# Changing a minibinder against a Nocardia DUF6891 protein

The target is a DUF6891 domain-containing protein from Nocardia, possibly just one domain of it.

Target sequence: MDDVGVWDTRVADTDCDRLVRVFAALRGRQVAALHSAGQEMSQGLAEVDELLAGAPEFIGYCFYHRDDVERAIAGGGLYIAFGPRDPEVEETEGPAIGRIVVEELTKAGLTTSWDGTFEQRILIESFHWNQTF

Starting binder, 88 residues: LEGLQEIALFYIRALMFDIQNAPGAHELVPYKKAILDSETEEEFSENFQNFVDYVRGVIDGLPGEERRKQRELVEEMEREVEEEKEAQ

Predicted complex (target, then binder):
């Protein structure tokens, strides 16, 4: 992907290219967005907690972990976990964070499935993982 | 007490994310709140055991591989809570 092609709407983006831009945009909206955080959920939450401890400007977080990537490679879509900074108010404040995440994902052209509650993670449907990092 | 609550909350967050769609998982919210609202180690221990007992019932309904993963997470939580009690 070439920086000089910013106005070239015919350059094909991968889903991973779109996700990189989404996560950058989310950070600009005070959502701590982490790529490939941990192998599984508990490790991912630990990475989020460590980042948030040093960054009081964030009001919430989102991430996927490496097991989520494996699910996406297998054709199951990519799940995005999200939540507010304070876990004690996840159920009441989490939906606002999830809406920000879905808004940015949708603007990037990614199709999402989410019921609007903290009780479900956001699913990016048919996510094609092709990153080689 | 606060150390115990912090350890439990970390594992509870991961558990609840992993089993969000399982039947009965929504009912974990009041159990989580009871743990966080505990004012003594005795209250914590009772509320923690209630959470564990309930979440094991939810986990038992999961398909084989996911059930095993979640059982391991609960066992780790219990071990870490026990270790913290011994450190106090």
């Amino acid at each position: 992907m070439d920086d000089v092609g910013v106005w070239d709407t015919r350059v094909a983006d991968t889903d991973c290219d779109r996700l990189v831009r989404v996560f950058a945009a989310l950070r600009g909206r005070q959502v701590a967005a982490l790529h490939s955080a941990g192998q599984e959920m508990s490790q991912g939450l630990a990475e989020v907690d460590e980042l948030l401890a040093g960054a009081p400007e964030f009001i919430g977080y989102c991430f996927y972990h490496r097991d989520d990537v494996e699910r996406a490679i297998a054709g199951g879509g990519l799940y995005i976990a999200f939540g507010p900074r304070d876990p004690e108010v996840e159920e009441t404040e989490g939906p606002a964070i999830g809406r920000i995440v879905v808004e940015e994902l949708t603007k990037a052209g990614l199709t999402t499935s989410w019921d609007g509650t903290f009780e479900q993670r956001i699913l990016i449907e048919s996510f094609h993982w092709n990153q080689t990092f | 007490l606060e150390g115990l609550q912090e350890i439990a909350l970390f594992y509870i967050r991961a558990l609840m994310f992993d089993i969000q769609n399982a039947p009965g998982a929504h009912e974990l919210v009041p159990y989580k709140k009871a743990i966080l609202d505990s004012e003594t180690e005795e209250e914590f221990s009772e509320n923690f055991q209630n959470f564990v007992d309930y979440v094991r019932g939810v986990i038992d309904g999961l398909p084989g591989e996911e059930r095993r993963k979640q059982r391991e997470l609960v066992e780790e939580m219990e071990r870490e809570v026990e270790e913290e009690k011994e450190a106090q």

The site combines a helical patch (Met41, Ser42, Leu45, Ala46), strand residues around Ala81, an acidic stretch (Glu88, Glu90, Glu91) and a loop from Phe118 to Arg121. The binder meets it mainly through helices 1 and 2. All structures and binding effects here come from computation, with nothing measured. Each trial changes the best design so far, called the parent.

## Trial 1: F10Y

Binder Phe10, in helix 1, rests on target Ser42, Leu45 and Ala46. The predicted outcome of F10Y is a large loss of engagement. No reliable pose emerges, perhaps because the added hydroxyl suits this largely nonpolar patch poorly.

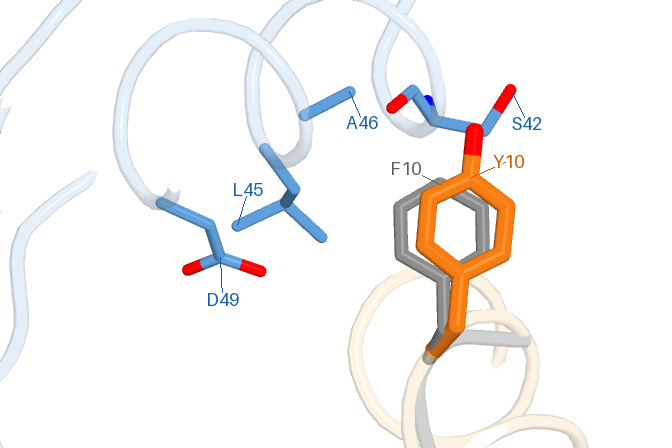
F10Y overlaid on the parent's pose, with the old side chain gray, the new one orange, and target Ser42, Leu45, Ala46 and Asp49 blue. Each close-up shows one of several predicted models, with close polar atoms joined by dashes; the discussion ignores those that don't recur across predictions.

## Trial 2: F17W

Binder Phe17, in helix 1, sits among target Met41, Leu45, Ala81, Phe118 and Arg121. Grafting F17W onto the parent improves its predicted grip, and this becomes the new parent.

Trp17 gives up Leu45 but reaches target Tyr61 and Phe82, and hydrogen-bonds to the Phe118 backbone and, through its own backbone, to Arg121. The larger ring probably fills the pocket better, while its NH offers a donor that phenylalanine lacks. Nearby, binder Gln20 gains hydrogen bonds to target Gln120, and binder Arg13 gains target Phe118 while losing Asp49 and Pro87.

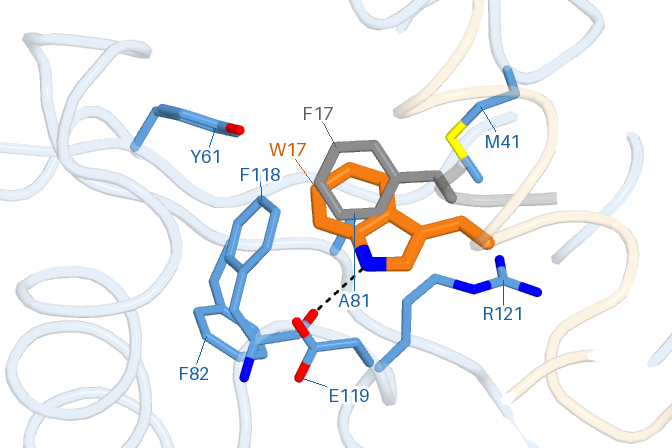
F17W among target Met41, Tyr61, Ala81, Phe82, Phe118 and Arg121.

## Trial 3: E2D, L9Y, H26F, K69R

Binder Leu9 lies against target Pro87 and Glu90, and binder Lys69, in helix 4, forms a salt bridge with target Asp67. The binder's Glu2 and His26 have no lasting contact. This variant likely binds far more loosely than the parent, by prediction.

Tyr9 hydrogen-bonds to target Glu90, Arg69 keeps the bridge and Phe26 grazes target Gln120. However, binder Phe10 loses target Ser42 and Leu45, Trp17 loses target Tyr61, and binder Asp18 nears the like-charged target Glu40. The disturbed packing may outweigh the additions, though no single change can be blamed.

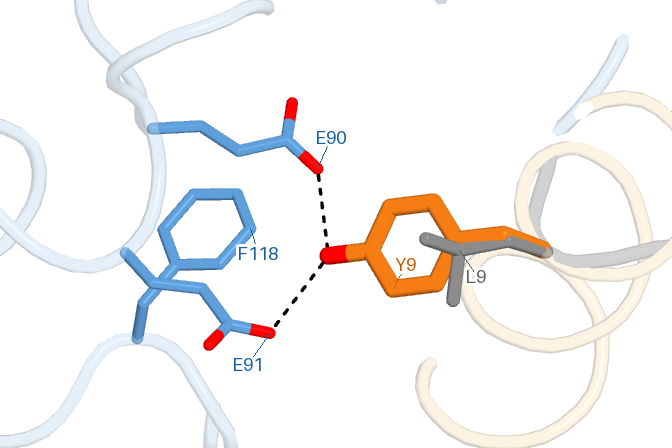
L9Y near target Glu90, Glu91 and Phe118, with the parent overlaid on the new pose.

## Trial 4: L73F

Binder Leu73, in helix 4, only brushes target Ser42. With L73F included, the binder is expected to underperform the parent. Phe73 settles against Ser42, but the bridge from binder Lys69 to target Asp67 disappears, suggesting that the ring shifts this edge of the interface.

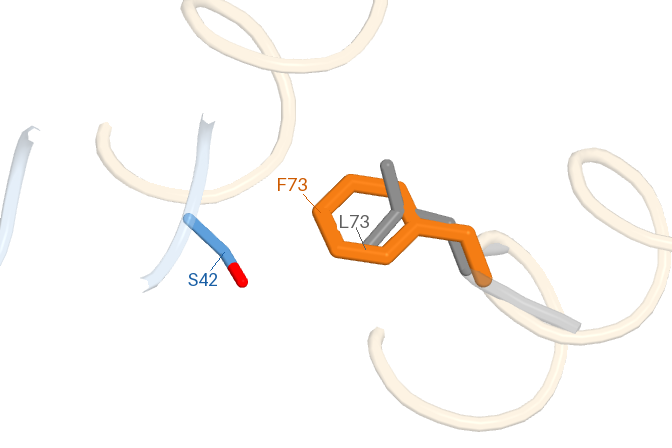
L73F beside target Ser42.

## Trial 5: L9I, A14V, K32D, K69V

Binder Leu9 touches target Pro87 and Glu90, and binder Ala14 touches target Met41. Binder Lys32, in helix 2, pairs with target Glu90 and Glu91, and binder Lys69 with target Asp67. The computed effect is strongly unfavorable for binding, leaving no dependable pose. Aspartate facing two glutamates is a plausible cause, but the changes are not tested separately.

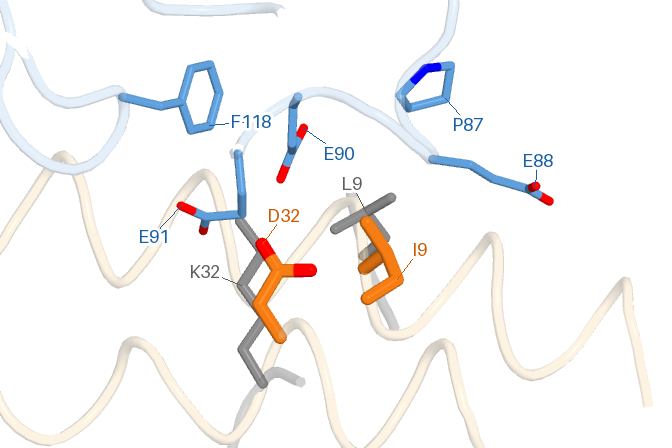
K32D and L9I overlaid on the parent's pose, near target Pro87, Glu88, Glu90 and Glu91.

## Trial 6: F10Y

In the Trp17 parent, binder Phe10 contacts target Ser42 and Leu45. The F10Y variant's modelled grip is much looser than before. Tyr10 keeps only Ser42, and binder Leu9 comes off target Pro87. Again the hydroxyl seems to interfere with nonpolar packing.

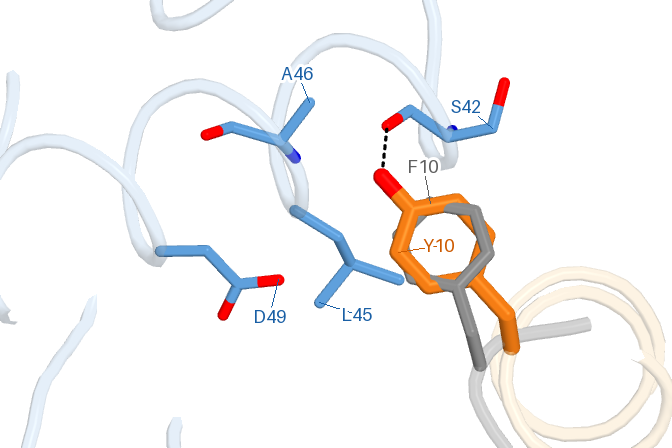
F10Y beside target Ser42, Leu45, Ala46 and Asp49.

## Trial 7: L9E, F10L, Q20E, L73V

Binder Gln20, in the loop after helix 1, hydrogen-bonds with target Gln120 and Arg121. The binder's Leu9, Phe10 and Leu73 make the contacts described above. The predicted outcome for engagement is a large loss, with no trustworthy pose. Glu20 lacks the amide's donor, Glu9 brings negative charge toward target Glu90, and Leu10 offers less surface. Any of these could contribute.

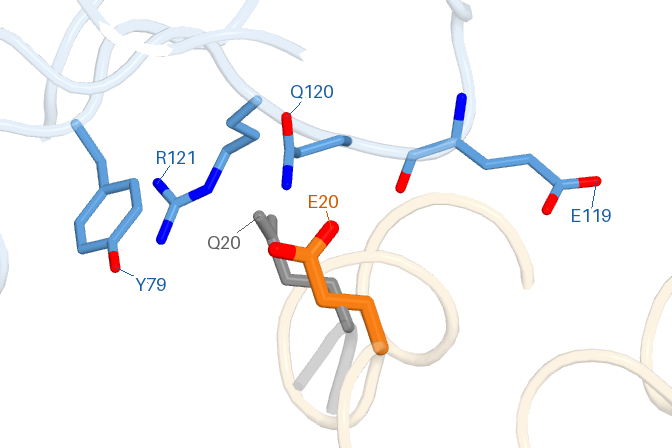
Q20E near target Tyr79, Glu119, Gln120 and Arg121.

## Trial 8: L73M

Binder Leu73 makes only glancing contact with target Ser42. Grafting L73M onto the parent greatly loosens its predicted grip. Met73 holds no persistent contact, which hardly explains so large a drop. Since phenylalanine also fares worse, leucine may help seat helix 4 within the binder.

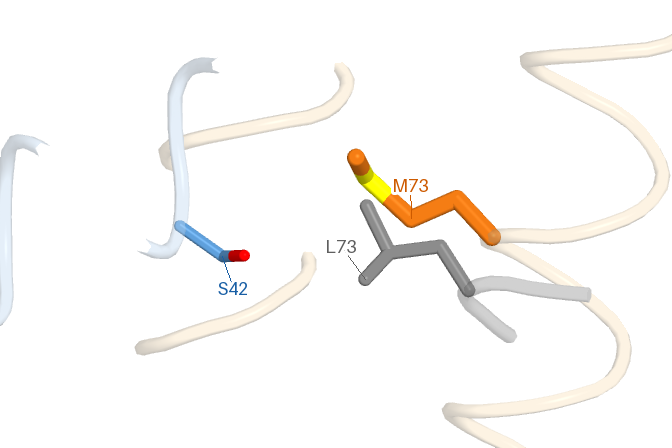
L73M near target Ser42.

## Trial 9: K69Y

Binder Lys69 pairs with target Asp67. The K69Y variant is predicted to be looser than the parent. Tyr69 instead leans on target Glu40 and hydrogen-bonds to it. A bulky ring may fit this acidic edge poorly, and the new bond apparently does not compensate.

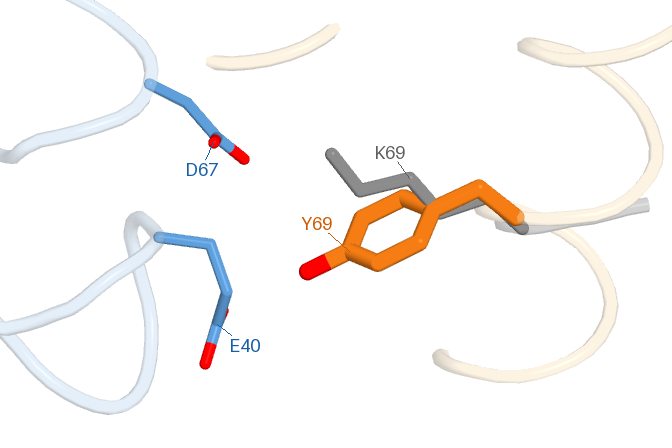
K69Y with target Glu40 and Asp67.

## Trial 10: D18N

Binder Asp18, in helix 1, just grazes target Met41. With D18N included, the binder is expected to outbind the parent by a wide margin, and it becomes the new parent. Asn18 also only grazes Met41, so contacts do not explain the gain. Removing a negative charge near target Glu40, with little difference in shape, may relieve repulsion.

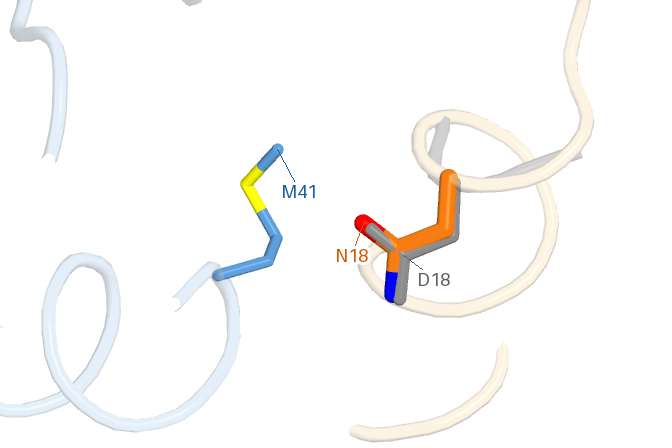
D18N beside target Met41.

## Trial 11: Y54E

Binder Tyr54, in helix 3, has no regular contact with the target. The computed effect of Y54E is neutral for binding, and the parent stays. Glu54 is also out of reach, which probably makes its charge tolerable.

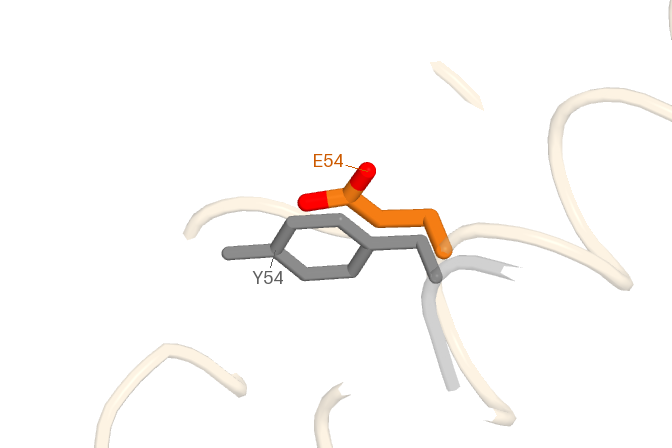
Y54E, with no target residue close enough to draw.

## Trial 12: F10Y, R13Y, Q20N, K32D

Binder Arg13, in helix 1, lies along target Leu45 and Phe118 and forms a salt bridge with Glu90. The binder's Phe10 covers the helical patch, Gln20 bonds to the target loop, and Lys32 pairs with the glutamates. The variant's predicted grip is far looser than before, and no convincing pose forms. F10Y is already costly alone, and losing both positive partners of target Glu90 likely adds to the damage.

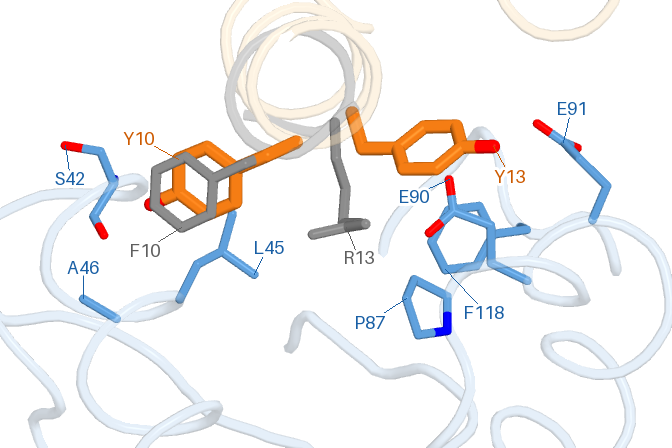
R13Y and F10Y overlaid on the parent's pose, near target Ser42, Leu45, Glu90 and Phe118.

## Trial 13: E72R

Binder Glu72, in helix 4, makes no sustained target contact. The predicted outcome of E72R is essentially no difference in engagement, so it is not kept. Arg72 finds no partner either, suggesting that positive charge needs precise placement to help.

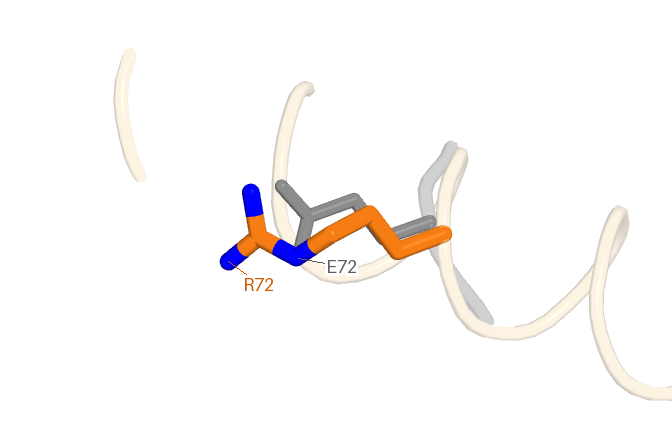
E72R, with no target residue near enough to show.

## Trial 14: I12A, I19V, E82Q, A87S

Binder Ile12 and Ile19 lie in helix 1, and Glu82 and Ala87 in helix 4. None steadily touches the target. Grafting these changes onto the parent improves its predicted grip, and all are carried forward.

The new residues make no stable target contacts, but binder Met16 now meets target Phe118 and Glu119, and binder Leu36 meets target Glu88. Smaller side chains may let the helices settle differently, though no individual change can take the credit.

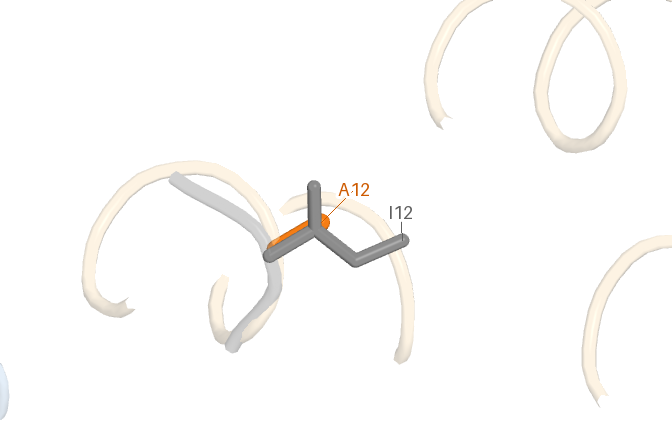
I12A, with no target residue within drawing range.

## Trial 15: V29A

Binder Val29, in helix 2, rests against target Glu119. V29A is predicted to bind on par with the parent, which stays. Ala29 keeps the contact, so valine's extra methyl groups seem dispensable.

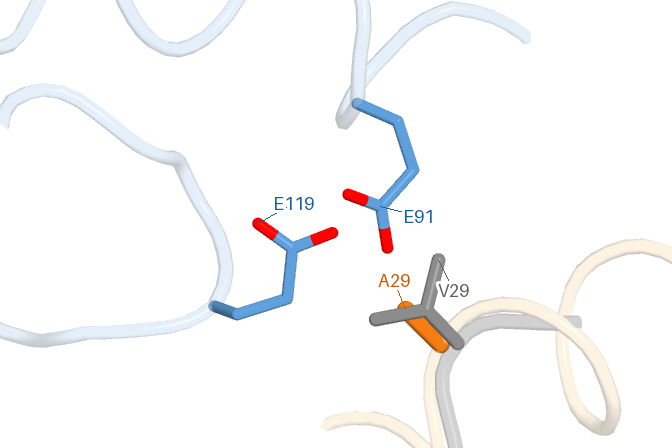
V29A near target Glu91 and Glu119.

## Trial 16: K69A

In this parent, binder Lys69 only skims target Asp67. With K69A included, the binder is expected to track the parent closely, and the change is not kept. Ala69 has no lasting contact. Lysine thus appears optional here, and the earlier tyrosine may have suffered from its bulk as much as from the lost charge.

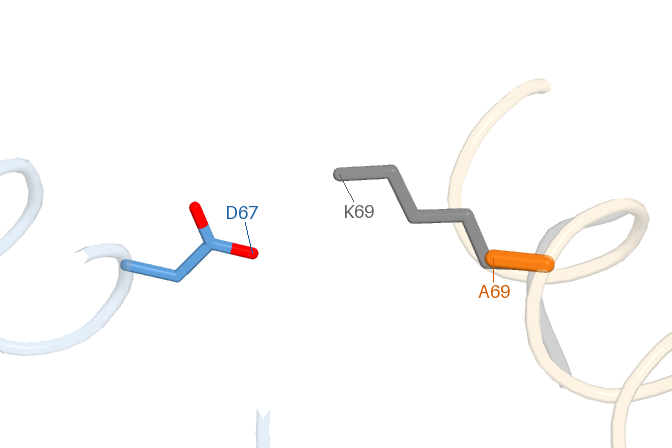
K69A near target Asp67.

## Trial 17: R13N

Binder Arg13 lies against target Leu45 and Phe118 while pairing with Glu90. The computed effect of R13N is strongly unfavorable for binding, and no reliable pose remains. Short, neutral asparagine probably replaces neither the packing of arginine's long chain nor its salt bridge.

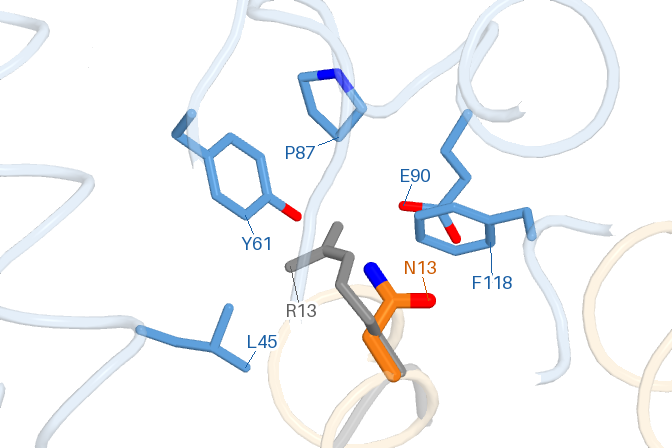
R13N overlaid on the parent's pose, near target Leu45, Glu90 and Phe118.

## Trial 18: F10M, R13F, L36P, L73F

The binder's Phe10 and Arg13 hold the contacts just described, while its Leu36 touches target Glu88 and its Leu73 brushes target Ser42. The variant's modelled grip is much looser than before, without a credible pose. Phe13 cannot form a salt bridge and proline may distort helix 2, but the individual effects are unresolved.

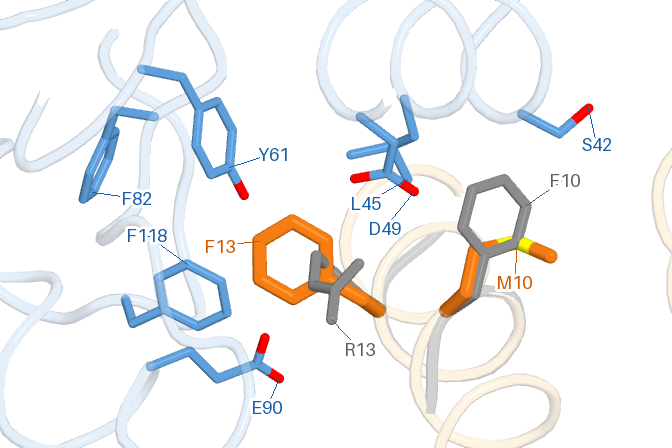
R13F and F10M overlaid on the parent's pose, near target Ser42, Leu45, Glu90 and Phe118.

## The best design

The best design comes from trial 14 and carries I12A, F17W, D18N, I19V, E82Q and A87S. It is predicted to bind far better than the start, with a confidently modelled interface.

Final sequence: LEGLQEIALFYARALMWNVQNAPGAHELVPYKKAILDSETEEEFSENFQNFVDYVRGVIDGLPGEERRKQRELVEEMEREVQEEKESQ

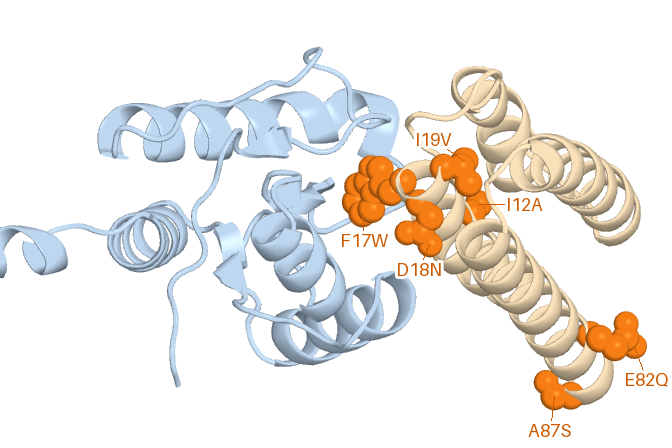
The final complex, with the target pale blue, the binder pale orange, and side chains that differ from the start as orange spheres.

## What this target wants

The predictions favor an interface carried by binder helix 1. Tryptophan at 17 suits the pocket around target Met41, Tyr61, Phe82 and Phe118. Phenylalanine at 10 covers target Leu45 and Ala46, and arginine at 13 combines packing with a salt bridge to target Glu90. At 18, neutral asparagine is preferred to aspartate.

Binder Gln20 supplies hydrogen bonds to the target loop, and binder Lys32 supplies positive charge for target Glu90 and Glu91, although neither is changed alone. Binder positions 29 and 69 tolerate alanine, while 54 and 72 accept new charges.

The predictions disfavor tyrosine at binder positions 10 and 69, loss of Arg13, replacing Leu73 with phenylalanine or methionine, and, more tentatively, acidic side chains facing the target's glutamates.